The target is a VOC domain-containing protein from Bacillales: MKLAFLYYPVTNLEDSLAFYRNTFGFEEAWREGEHTVALVLPNSDVRMLIEEDEQELSAGGVFLVDSVDAFYKEHKEYMTFVKEPLDIPPGRYAICRDISGNCLRIIDFSKEKATV

The starting binder is a nanobody, numbered sequentially along its chain: QVQLVESGGGSVQAGGSLRLSCAASGSSVSDYAIGWYRQAPGKQRELVAAIVPSGNTEYADFVKGRFTISRDNAKNTVYLQMNSLKPEDTAVYYCKAVPFQFSVGGERDPYWGQGTQVTVSS

Predicted structure:
Amino acid sequence: MKLAFLYYPVTNLEDSLAFYRNTFGFEEAWREGEHTVALVLPNSDVRMLIEEDEQELSAGGVFLVDSVDAFYKEHKEYMTFVKEPLDIPPGRYAICRDISGNCLRIIDFSKEKATV
Amino acid sequence: QVQLVESGGGSVQAGGSLRLSCAASGSSVSDYAIGWYRQAPGKQRELVAAIVPSGNTEYADFVKGRFTISRDNAKNTVYLQMNSLKPEDTAVYYCKAVPFQFSVGGERDPYWGQGTQVTVSS
Repeated sequence: MKLAFLYYPVTNLEDSLAFYRNTFGFEEAWREGEHTVALVLPNSDVRMLIEEDEQELSAGGVFLVDSVDAFYKEHKEYMTFVKEPLDIPPGRYAICRDISGNCLRIIDFSKEKATV
Repeated sequence: QVQLVESGGGSVQAGGSLRLSCAASGSSVSDYAIGWYRQAPGKQRELVAAIVPSGNTEYADFVKGRFTISRDNAKNTVYLQMNSLKPEDTAVYYCKAVPFQFSVGGERDPYWGQGTQVTVSS
């Protein structure tokens, strides 16, 4: 398991971009349509994803695993999954909760070969 | 926008080695899924190897074990080390960069280099 990204839901993308740039100097690394931006973090190759869409879900890490479907199959009997495995551009994606209710976001890159 | 320049191609005898370089400018190479593709005359362009932002790698079945993809963030460059070369490896090799995207429905315009010729003589 490897930390791939930080995920921070926001209420307004452009206000949040201005806040992070002006306050901390975080620059835009890339954009994904009108609602998602990746920010460069200081002294780290890990990017922060900011996105307008998931206001009911907490911020947290996005963790890279070998297989999201295998992770789901192994853990589904005793972990709460907020989102069961679904397709995203780089591969598969799921959201579960820790014992305190924080979102744990799980990703794999099973489709990156096809998208490259 | 990222710009990609391939180098390191040339002619080599069968069984030889070459190292291709894909130098990126304008953006950090680590923010892209980077793929090496090849195209032989009269054939479709095909994936050879890829490296994703996390550093994880993927290889086409036909080249696995002979080629190694790597990334040097300090030089903003992706490499393809090609060993045990065969005449069927003769092709133009292209570097492709695809912006990493997390969201469903985002647009991903690929960036291509100009290519570098690899020729393997029997």

All structures and binding effects described here are computed estimates that await experimental confirmation.

The first trial combines N56W and R108N, and binding to the target probably deteriorates. In the starting binder, Asn56 of CDR2 only grazes target Leu64, while Arg108 of CDR3 brushes target Pro89, Pro90 and Glu112. The variant cannot be placed reliably on the target, and the effects of the two substitutions cannot be separated. The starting design remains the incumbent.

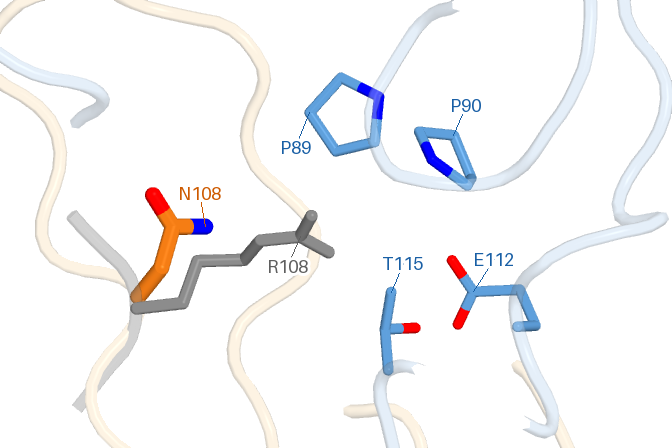
R108N is overlaid on the earlier pose, with the old side chain in gray, the new one in orange, and target Pro89, Pro90, Glu112 and Thr115 in blue. Here and below, any dashes link polar atoms that lie close in one sampled model; a bond that most other predictions lack is treated as absent in the text.

Predicted binding by the S103Y variant trails that of the incumbent. Binder Ser103, in CDR3, hydrogen-bonds to target Glu32 through both backbone and side chain. No dependable pose emerges with tyrosine, whose ring may carry the hydroxyl too far out to preserve this arrangement. Serine is retained.

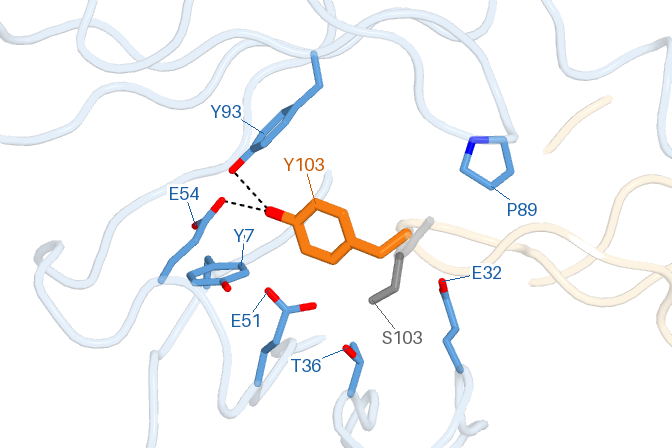
S103Y is shown with target residues including Tyr7, Glu32, Thr36 and Glu51.

If the binder carries R108E, it is expected to bind the target less strongly. The substitution reverses a CDR3 charge at the fringe of target Pro89, Pro90 and Glu112. Repulsion from that glutamate is a plausible cause, although the variant's placement is too uncertain to show it. Arginine stays.

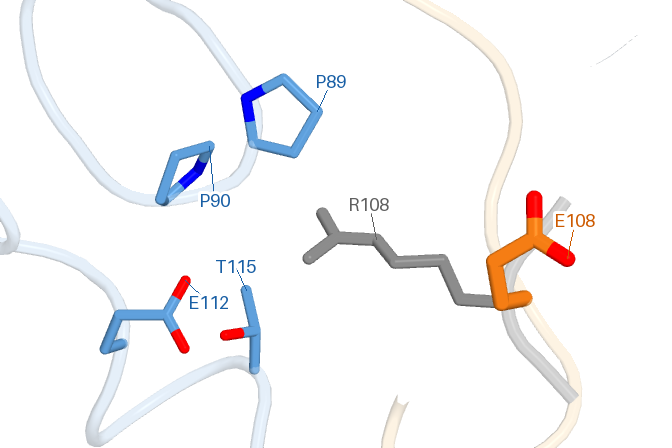
R108E is overlaid on the earlier pose beside target Pro89, Pro90, Glu112 and Thr115.

The computed verdict on S54D is greatly improved binding. Binder Ser54, in CDR2, rests against target Leu64 and Phe109 and makes a backbone hydrogen bond to target Lys2. Aspartate keeps the packing but loses the hydrogen bond, so the contacts do not explain the gain. Longer-range attraction to the lysine is conceivable, but no salt bridge appears. The S54D variant becomes the incumbent.

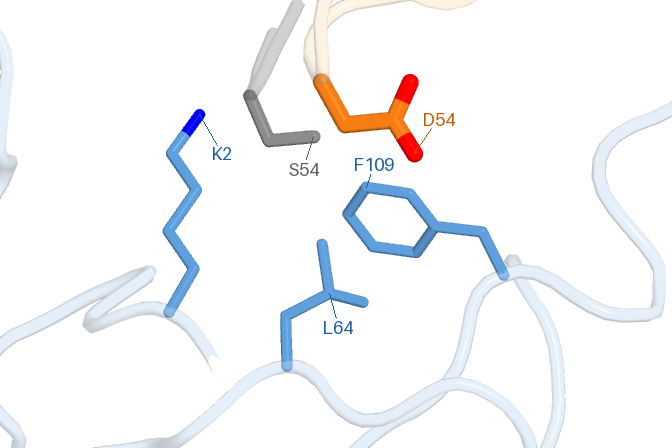
S54D is shown with target Lys2, Leu64 and Phe109.

The next trial, F102Q, sharply weakens predicted affinity. Binder Phe102, in CDR3, lies among target Tyr7, Leu49, Ile88 and Tyr93, while its backbone hydrogen-bonds to target Glu32. The glutamine variant has no well-defined binding mode. A polar amide is presumably a poor replacement for a ring in these aromatic and aliphatic surroundings, and phenylalanine is kept.

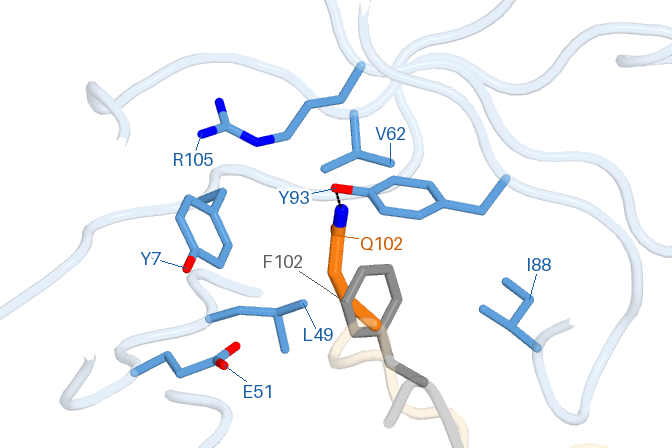
F102Q is shown with target residues including Tyr7, Leu49, Ile88 and Tyr93.

For the P53W variant, modelled binding deteriorates severely. Binder Pro53, in CDR2, scarcely reaches target Glu112, whereas tryptophan packs against both that residue and target Phe109. However, binder Phe102 loses its contact with target Ile88. In this sequence context, the added bulk may shift the binder at the expense of CDR3 packing. The incumbent stands.

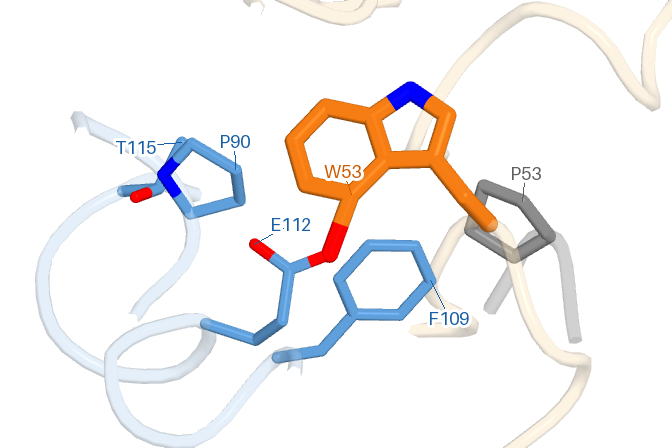
P53W is shown with target Pro90, Phe109, Glu112 and Thr115.

Predicted binding by the V104A variant falls far behind that of the incumbent. Binder Val104, in CDR3, leans on target Pro89, and the alanine variant yields no trustworthy pose. The branched side chain may supply a nonpolar contact or support for the loop that a methyl group cannot, and it is retained.

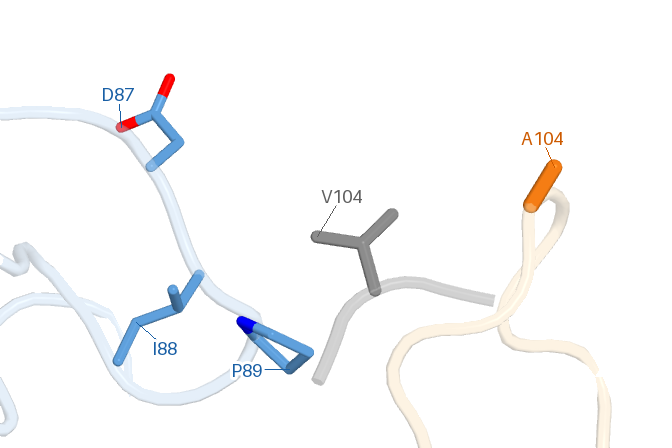
V104A is overlaid on the earlier pose beside target Asp87, Ile88 and Pro89.

If the binder receives both D31A and P53A, it is expected to bind much less strongly. Binder Asp31, in CDR1, lies against target Trp30 and forms a salt bridge with target Arg47, while binder Pro53 only skims target Glu112. The variant's position is unresolved. Losing the salt bridge could matter, as could losing proline's rigidity, but the trial cannot distinguish them. Neither substitution is kept.

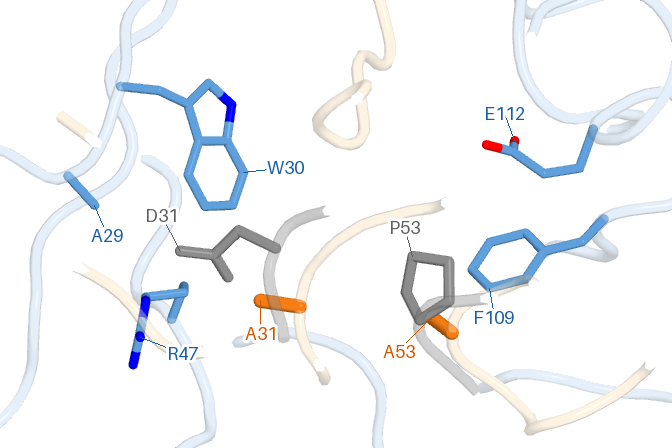
D31A and P53A are shown with target residues including Trp30, Arg47, Phe109 and Glu112.

The verdict on V52F together with P53W is improved predicted binding. In CDR2, Val52 contacts only target Glu112, whereas phenylalanine also reaches target Lys113 and Val116. Binder Trp53 now lies against target Glu112 and Thr115. Binder Asn56 gains a hydrogen bond to the same glutamate, although binder Asp54 comes close to its like charge and leaves target Leu64, and binder Ser103 loses a hydrogen bond to target Thr36.

Since P53W alone is predicted to be harmful, Phe52 makes the difference when tryptophan is present, perhaps by seating both rings along the target's C-terminal helix. Its effect without tryptophan is untested. Both substitutions join S54D in the new incumbent.

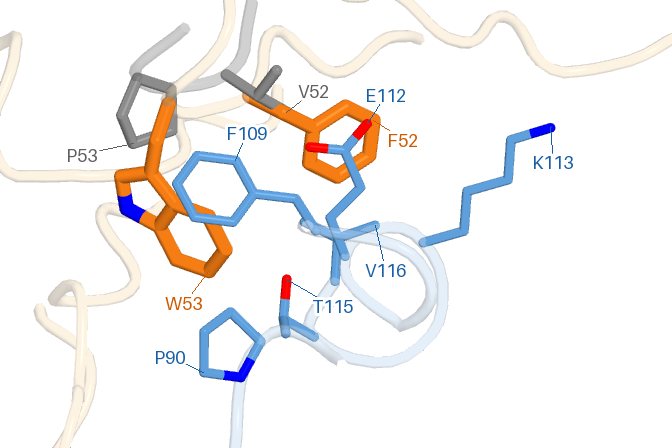
V52F and P53W are shown with target residues including Glu112, Lys113, Thr115 and Val116.

The E58D substitution leaves predicted affinity about as it is. Binder Glu58, in CDR2, rests on target Lys113. Aspartate keeps that contact and adds a salt bridge, while binder Val98 gains contact with target Val116. The cost of shedding water may offset the new ion pair, and the incumbent keeps glutamate.

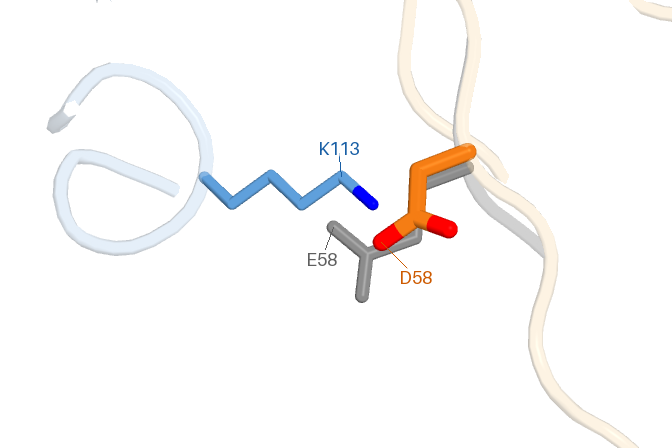
E58D is shown with target Lys113.

For the variant combining W53T and F102L, computed binding deteriorates sharply. Binder Thr53 hydrogen-bonds to target Glu112 but lacks tryptophan's contact with target Thr115. Binder Leu102 keeps the backbone bond to target Glu32 and the packing with target Leu49, but trades target Tyr7, Ile88 and Tyr93 for Phe5 and Trp30. Binder Asn56 and Gln101 also lose their respective interactions with target Glu112 and Glu32. Removal of either ring could be responsible, and both are retained.

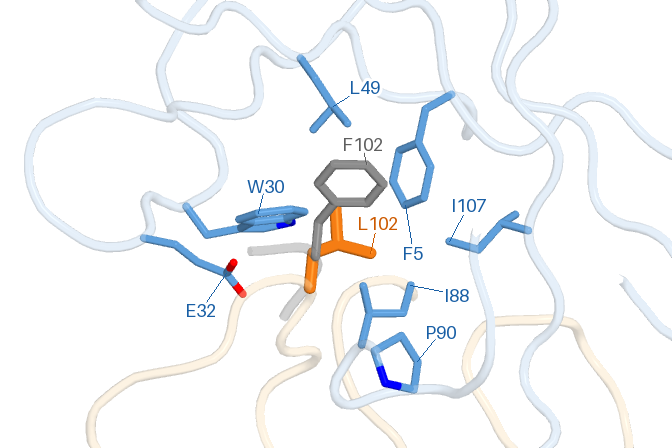
F102L is shown with target residues including Phe5, Trp30, Glu32 and Leu49.

Predicted binding by the Q101R variant trails that of the incumbent by a wide margin. At this CDR3 position, glutamine and arginine both contact target Glu32 and Pro89, so local packing does not explain the loss. Binder Arg108, however, leaves target Trp30 to meet target Pro89 and hydrogen-bond to target Thr115. The longer, charged side chain may rearrange the loop unfavorably despite its acidic neighbor on the target. Glutamine stays.

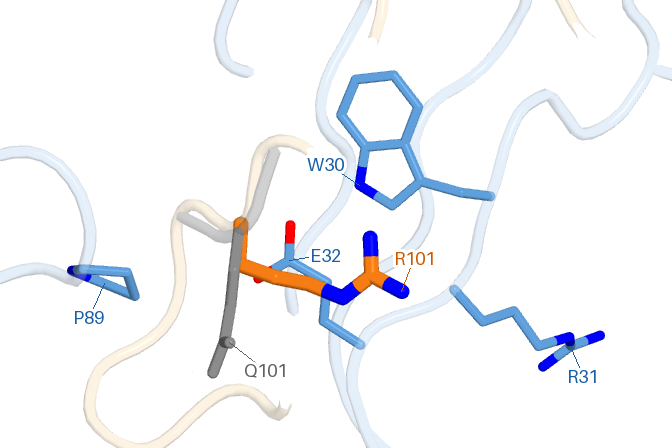
Q101R is shown with target Trp30, Arg31, Glu32 and Pro89.

If A33L is introduced, the binder is expected to hold the target less strongly. Ala33, in CDR1, makes only glancing contact with target Thr115 and Val116, and leucine packs against both. Meanwhile, binder Ala50 loses target Val116, binder Val98 loses target Thr115, and binder Trp53 exchanges target Glu112 for Pro90. Although binder Arg108 gains a hydrogen bond to the backbone of target Arg31, leucine seems mainly to displace existing packing, and it is not adopted.

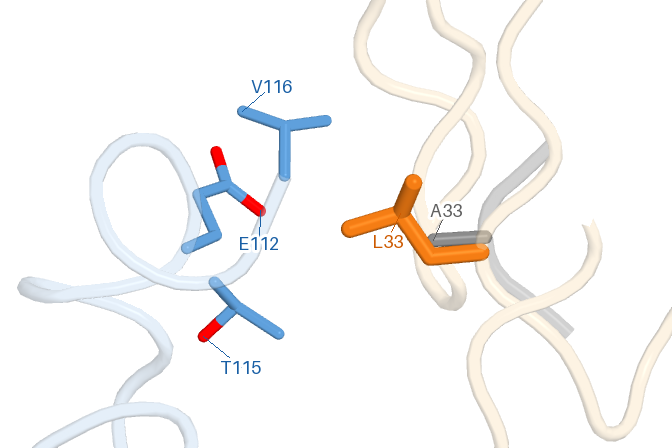
A33L is shown with target Glu112, Thr115 and Val116.

The computed verdict on G106E is reduced binding. Gly106, in CDR3, lies at the edge of target Glu32 and Gly33, and the new glutamate presses against the former. Binder Gln101 loses its packing with target Glu32, binder Ser103 loses its side-chain hydrogen bond to it, and binder Phe102 parts from target Tyr7. Crowding an acid against another acid plausibly disturbs this network. Glycine is kept.

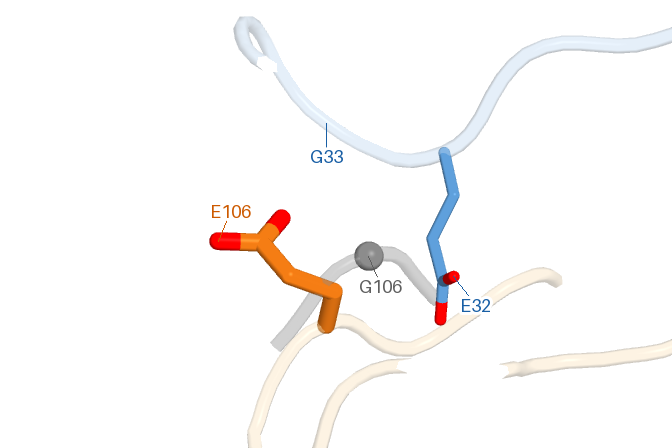
G106E is shown with target Glu32 and Gly33.

The neighboring substitution G105S leaves predicted affinity essentially unchanged. Neither residue makes a lasting target contact from this CDR3 position, which may explain the tolerance, although binder Ser103 exchanges its side-chain hydrogen bond to target Glu32 for simple packing. The incumbent stands.

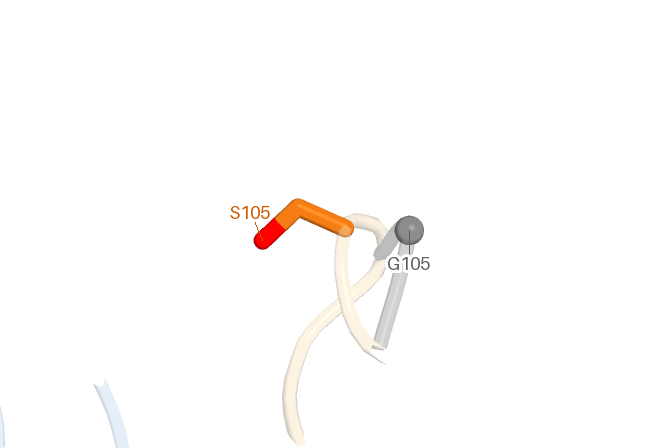
G105S is shown with no target residue close enough to be drawn.

For the variant carrying A50W and Q101W, modelled binding deteriorates greatly. Ala50 in CDR2 sits against target Val116, and Gln101 in CDR3 against target Glu32 and Pro89. No reliable complex is obtained with the two tryptophans. Either could be too bulky for its site, and neither is carried forward.

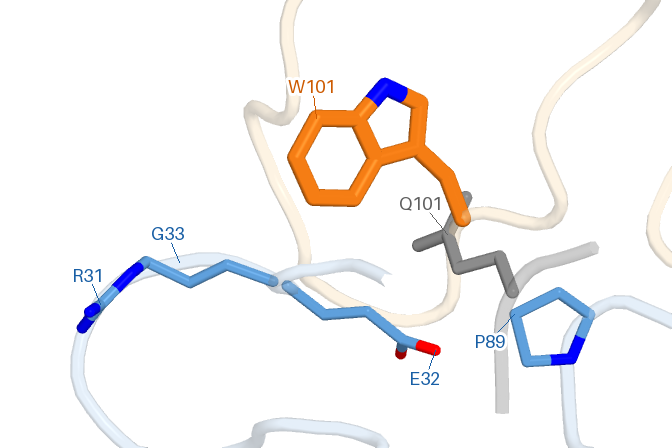
Q101W is overlaid on the earlier pose beside target Arg31, Glu32, Gly33 and Pro89.

The best design overall carries V52F, P53W and S54D. It is predicted to bind far better than the starting nanobody, and its interface is modelled with moderate confidence. Its sequence is: QVQLVESGGGSVQAGGSLRLSCAASGSSVSDYAIGWYRQAPGKQRELVAAIFWDGNTEYADFVKGRFTISRDNAKNTVYLQMNSLKPEDTAVYYCKAVPFQFSVGGERDPYWGQGTQVTVSS

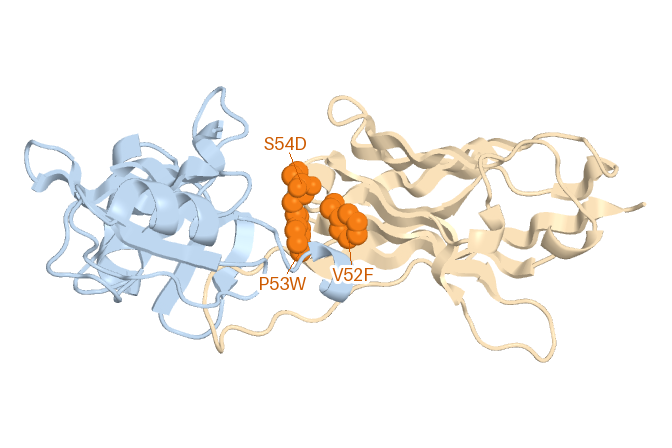
The final complex is shown with the target in pale blue, the binder in pale orange, and the side chains introduced by V52F, P53W and S54D as orange spheres.

The predictions favor a binder that presents aromatic side chains to two regions of this target. In CDR3, Phe102 fits among target Tyr7, Leu49, Ile88 and Tyr93, while Phe100, which is never varied, covers target Phe5, Trp30, Pro90 and Phe109. In CDR2, Phe52 and Trp53 together cover the target's C-terminal stretch from Glu112 to Val116, and aspartate is strongly preferred to serine at binder position 54. Around target Glu32, the favored binder residues are uncharged and modest in size, namely Gln101, Ser103 and Gly106, with nonpolar Val104 in the same loop. Binder Asp31, paired with target Arg47, is also retained, although its individual contribution is unknown.

The predictions disfavor a polar amide at binder position 102, alanine at 104, glutamate at 106 or 108, added bulk at 33, 101 or 103, and Trp53 without Phe52. A new contact does not by itself imply better predicted binding, particularly when it comes at the cost of the packing around binder Phe102.